Engineer: How does an antibody grip a surface where acidic side chains lie among hydrophobic ones? That is the problem at this site on a cytoplasmic protein from Listeria weihenstephanensis.

The target is: MKMIDDYCIGNKLLLATSKRCGCFHCLQIFDPREITMWLDAEDTAICPFCSIDAVLPELDELPISVDFLTELHQEWFE

The starting Fv, numbered sequentially along each chain, is: VH: EVQLVQSGPELKKPGASVKVSCKASGYTFTYYYINWVRQAPGQGLEWMGWIDTDTGEPTYADDFKGRFVFSLDTSVSTAYLQISSLKAEDTAVYYCERTLLGINWGQGTLVTVSS VL: DIQVTQSPSSLSASVGDRVTITCITSTDVGSSLNWYQQKPGKVPKLLISGSSRLRPGVPSRFSGSGSGTDFTLTISSLQPEDVATYYCLQSYDDPWTFGQGTKVEIK

Analyst: It must cover the greasy parts while leaving the carboxylates water or polar partners. Every structure and outcome here is computed, and none is measured.

Engineer: Is it correct to say that heavy-chain T99S with light-chain G50Y outperforms the starting parent?

Analyst: No, it is predicted to underperform badly. In the parent, T99 in CDR-H3 touches target M1, and the G50 backbone hydrogen-bonds to target D5. Tyrosine may crowd that spot, but the mutant has no reliable pose to show it.

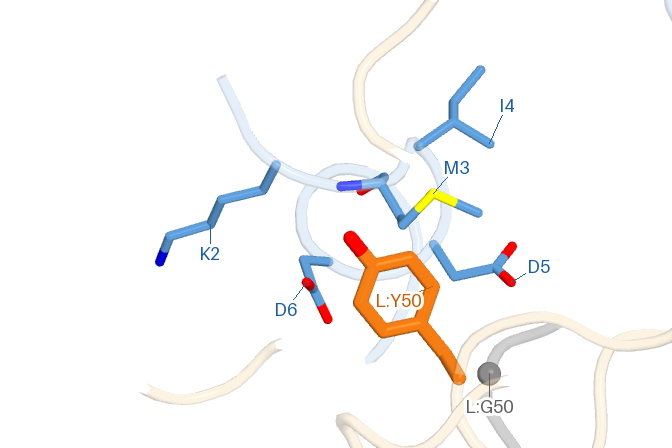
Light-chain G50Y overlaid on the parent's pose near target D5, with the old side chain gray, the new orange and the target blue. These views use one predicted model apiece and draw its polar contacts as dashes; the discussion ignores those that don't recur across predictions.

Engineer: Does heavy-chain Y32I with light-chain S32Y and S49Y make a better binder?

Analyst: No, a far worse one in the prediction. Y32 in CDR-H1 covers target F68 and L72 and hydrogen-bonds to E71, while the serines bond to target D6 and D5. All are disturbed together, and no dependable pose remains to separate their effects.

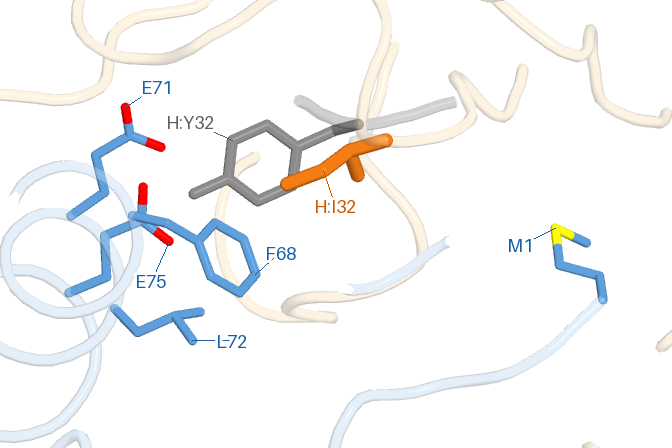
Heavy-chain Y32I beside target F68, E71 and L72.

Engineer: Does binding get worse or better with heavy-chain R98K and light-chain S32T?

Analyst: Most likely neither, by the model. Lysine keeps the CDR-H3 salt bridge to target E75. Threonine trades the hydrogen bond to target D6 for packing, and light-chain R53 leaves target I9. The parent stays.

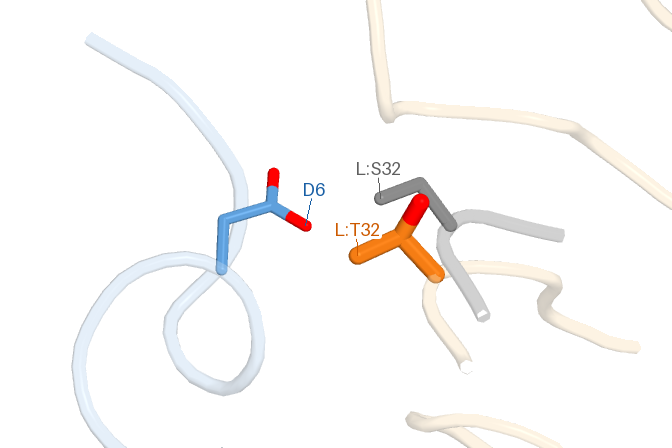
Light-chain S32T beside target D6.

Engineer: Would heavy-chain G102E with I103N outperform the parent?

Analyst: No, it is expected to fall far short, with no trustworthy pose. These CDR-H3 residues only graze target M3 and E75. Adding a carboxylate near an acidic surface could be costly, as could losing glycine's flexibility.

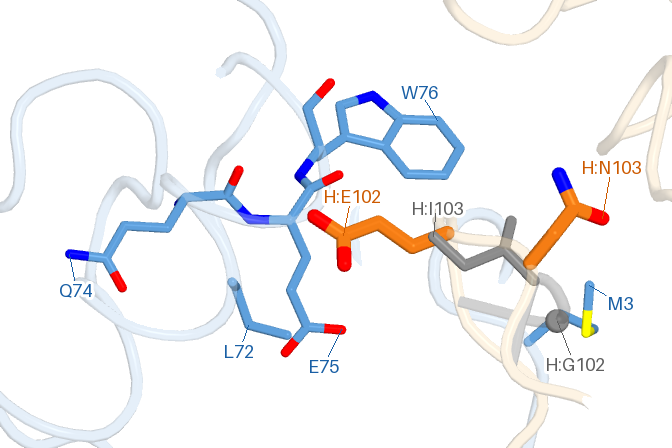
Heavy-chain G102E and I103N overlaid on the parent's pose near target M3 and E75.

Engineer: Does heavy-chain Y31W with light-chain S91I improve the binder?

Analyst: No, predicted binding is far worse. Y31 rests against target F68 and E71, and S91 in CDR-L3 brushes target M3 and D6. Either larger side chain might not fit, but the mutant's placement is too uncertain to tell.

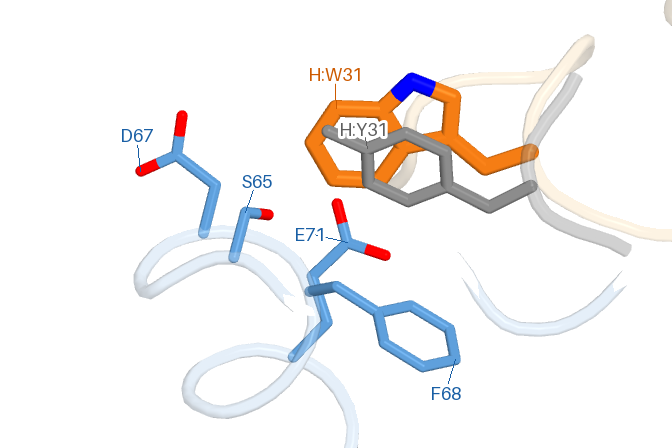
Heavy-chain Y31W overlaid on the parent's pose near target D67, F68 and E71.

Engineer: Which way does binding go with heavy-chain Y31F and Y33F plus light-chain V29I?

Analyst: Better, the model says, so this becomes the parent. Both CDR-H1 rings keep their partners and add others: F31 reaches target D67, and F33 reaches target E61. Heavy-chain Y32 loses its bond to target E71, and position 29 has no lasting contact before or after. Dropping the hydroxyls may ease packing, though no substitution is isolated.

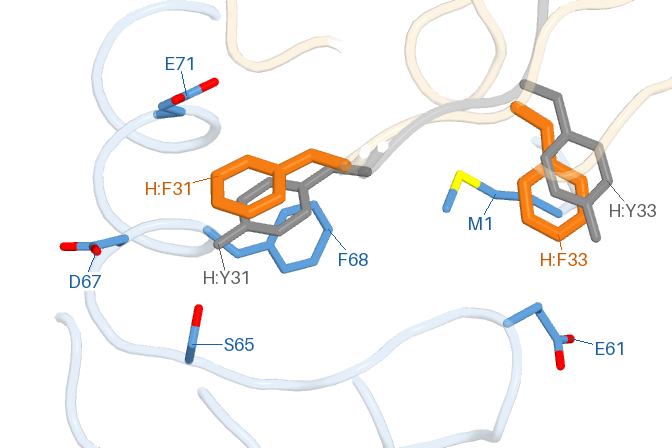
Heavy-chain Y31F and Y33F among target M1, E61, D67 and F68.

Engineer: Is it correct that heavy-chain D54K with L101S outperforms this parent?

Analyst: Correct, as predicted, and both are carried forward. Serine gives up most of leucine's packing on target I4, L72, E75 and W76. However, heavy-chain L100, while leaving target L72, gains a backbone hydrogen bond to target K2, and heavy-chain Y32 regains E71. The smaller residue may let CDR-H3 settle differently. K54 in CDR-H2 merely skims target P63, but its charge may suit the acidic target.

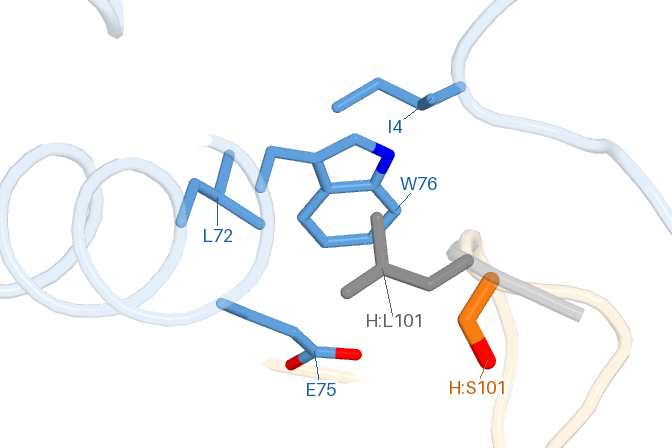
Heavy-chain L101S beside target I4, L72, E75 and W76.

Engineer: Do heavy-chain Y27I, R98L and G102N make a better binder?

Analyst: No, a much worse one in the model. Leucine cannot keep the salt bridge to target E75, heavy-chain Y32 slips off target F68 and L72, and the new backbone bond to target K2 disappears. N102 now presses on target M3 and heavy-chain N104 bonds to E75, apparently without compensating. Position 27 still just grazes target E71.

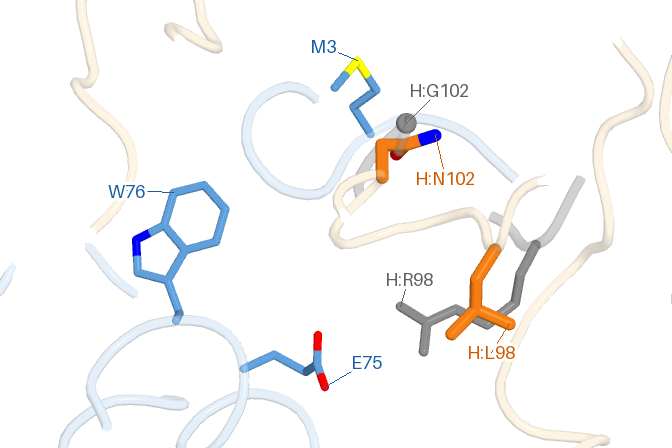
Heavy-chain G102N and R98L near target M3 and E75.

Engineer: Is binding worse or better with heavy-chain S101T plus light-chain S49Y and S91F?

Analyst: Worse, most likely, on the prediction. T101 gains a hydrogen bond to target E75, and both rings add packing. But the serines' hydrogen bonds to target D5, D6 and K2 vanish, as do those from light-chain S32 to D6 and Y92 to K2. Covering aspartates while removing their partners probably costs more than the packing returns.

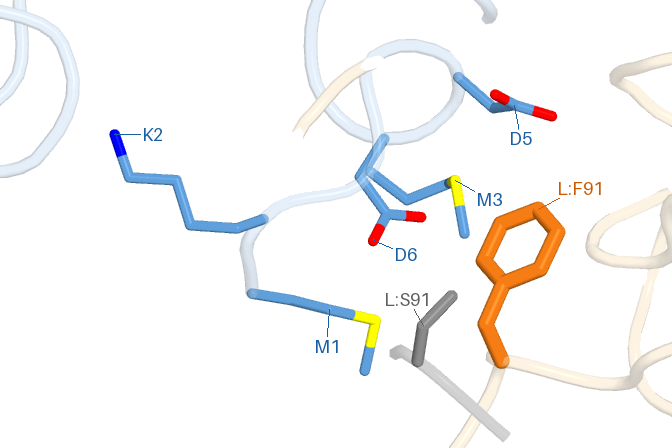
Light-chain S91F among target M1, K2, M3, D5 and D6.

Engineer: Does light-chain W96F outperform the parent?

Analyst: It does in the prediction, and becomes the new parent. The smaller CDR-L3 ring still lies against target M1 and K2. Heavy-chain E97 now hydrogen-bonds to the M1 backbone, and light-chain F98 touches M1. I infer that trimming the ring lets the methionine sit deeper between the chains.

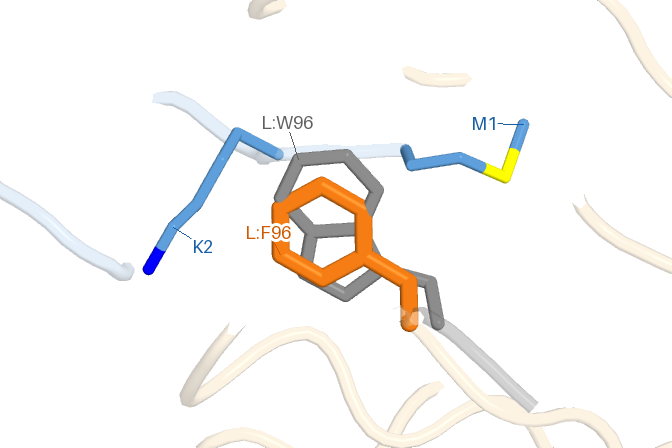
Light-chain W96F beside target M1 and K2.

Engineer: Does heavy-chain F31Y with Y32F make the binder better?

Analyst: No, it is predicted to be no different, so the parent stays. Both rings keep their packing around target F68, although F32 cannot hydrogen-bond to E71. Heavy-chain L100 exchanges target F68 for W76. The rings seem to matter more than which carries the hydroxyl.

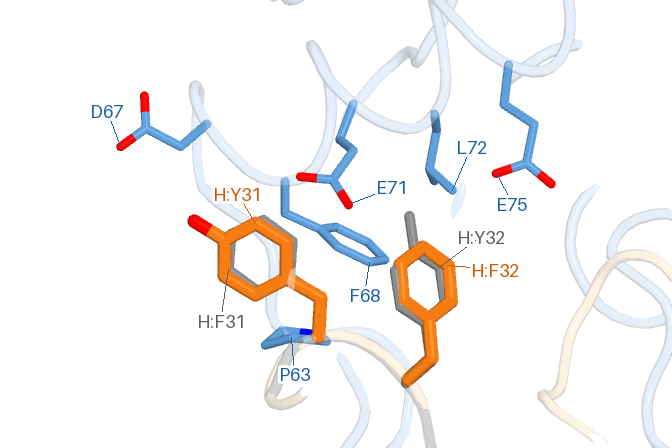
Heavy-chain F31Y and Y32F against target D67, F68, E71 and L72.

Engineer: Can you tell me whether binding gets worse or better with heavy-chain R98Y?

Analyst: Worse, by the model. The salt bridge to target E75 goes, and tyrosine finds no stable partner. Since the lysine mutant holds level and the leucine mutant falls, positive charge is probably what this position needs.

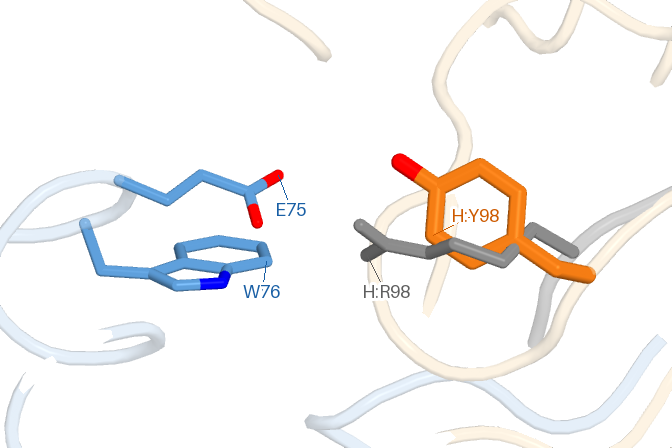
Heavy-chain R98Y near target E75 and W76.

Engineer: Is it correct to say that heavy-chain T99V beats the parent?

Analyst: No, predicted performance is on par, and threonine stays. By now it only skims target K2, and the similarly shaped valine skims M1 and K2. The hydroxyl appears to contribute little.

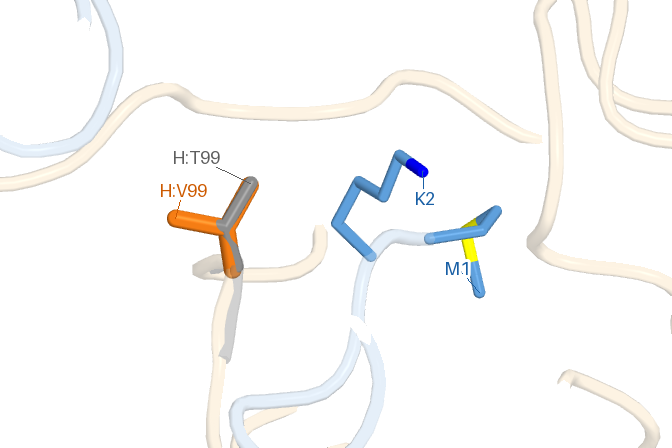
Heavy-chain T99V beside target M1 and K2.

Engineer: Does light-chain S49G give a better binder?

Analyst: No, computed binding is about the same, and serine stays. Glycine loses this framework position's hydrogen bond to target D5, so that bond looks dispensable, perhaps because light-chain R53 still pairs with the aspartate.

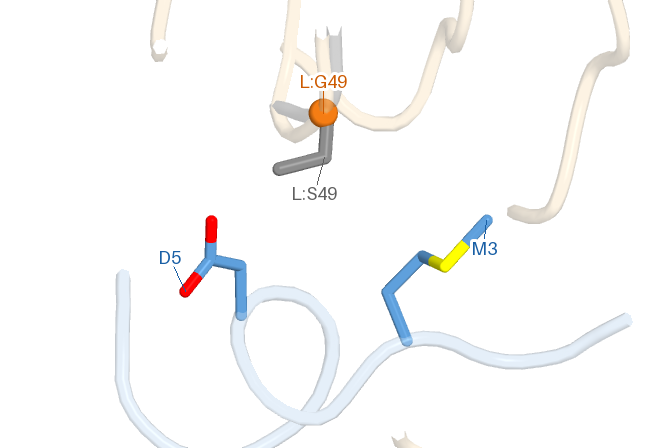
Light-chain S49G near target M3 and D5.

Engineer: Worse or better with heavy-chain G102V plus light-chain Y92E and F96V?

Analyst: Worse, in the prediction. V96 keeps target M1 but loses K2, and E92 loses the backbone bond to K2. Heavy-chain L100 loses its backbone bond to target I4, and light-chain N34 and Y36 release target M3. The gains, including V102 against target W76 and a salt bridge from light-chain D94 to K2, seem not to offset a looser hold on the N-terminus.

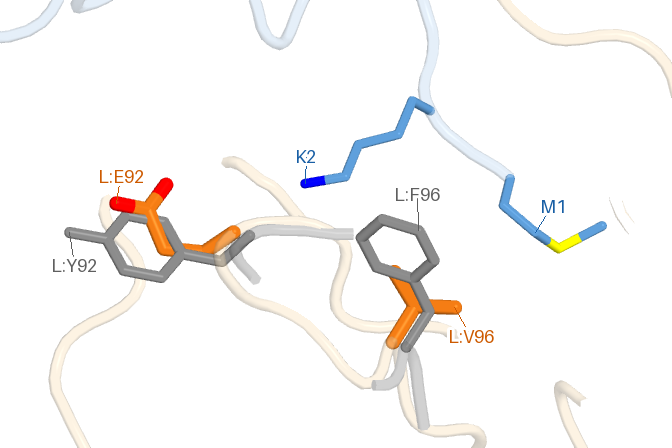
Light-chain F96V and Y92E beside target M1 and K2.

Engineer: Does light-chain L89I outperform the parent?

Analyst: No, it is expected to be on par, so leucine stays. Either isomer sits against target M1 from CDR-L3, suggesting that hydrophobic bulk matters more here than branching.

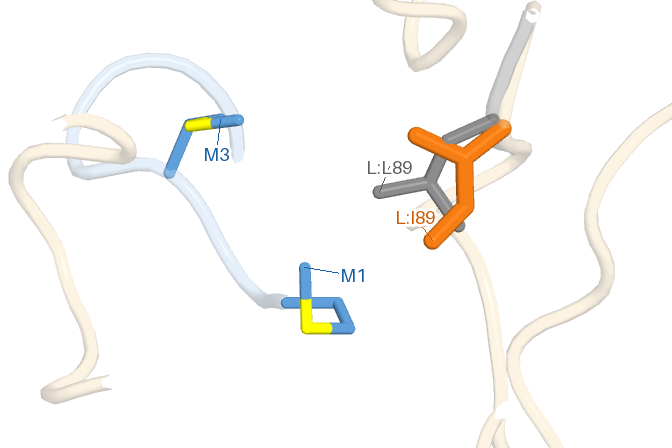
Light-chain L89I near target M1 and M3.

Engineer: Which design comes out best overall?

Analyst: The one with heavy-chain Y31F, Y33F, D54K and L101S and light-chain V29I and W96F. It is predicted to bind far better than the start, with a confidently modelled interface.

Its sequence is: VH: EVQLVQSGPELKKPGASVKVSCKASGYTFTFYFINWVRQAPGQGLEWMGWIDTKTGEPTYADDFKGRFVFSLDTSVSTAYLQISSLKAEDTAVYYCERTLSGINWGQGTLVTVSS VL: DIQVTQSPSSLSASVGDRVTITCITSTDIGSSLNWYQQKPGKVPKLLISGSSRLRPGVPSRFSGSGSGTDFTLTISSLQPEDVATYYCLQSYDDPFTFGQGTKVEIK

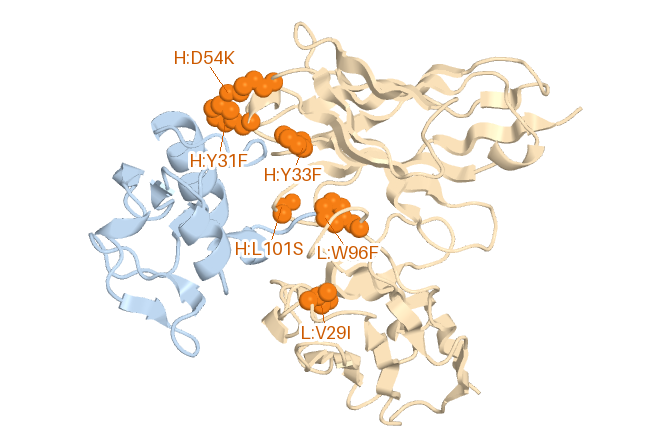
The final complex, with the target pale blue, the binder pale orange and the side chains that differ from the start as orange spheres.

Engineer: What does this target want from a binder?

Analyst: The predictions favor a hydrophobic pocket between the chains for target M1, with phenylalanine at light-chain 96 and leucine or isoleucine at 89. They also favor backbone hydrogen bonds to target K2 and I4, from heavy-chain L100, and to K2 from light-chain 91 and 92. Around target F68, they favor phenylalanine or tyrosine at heavy-chain 31 and 32.

For the acids, they favor a cation at heavy-chain 98 facing target E75, and small residues at light-chain 32, 49 and 91 beside target D5 and D6. They disfavor a neutral heavy-chain 98. Bulky side chains near those aspartates and replacements for heavy-chain G102 also look best avoided, although that evidence comes only from combined substitutions.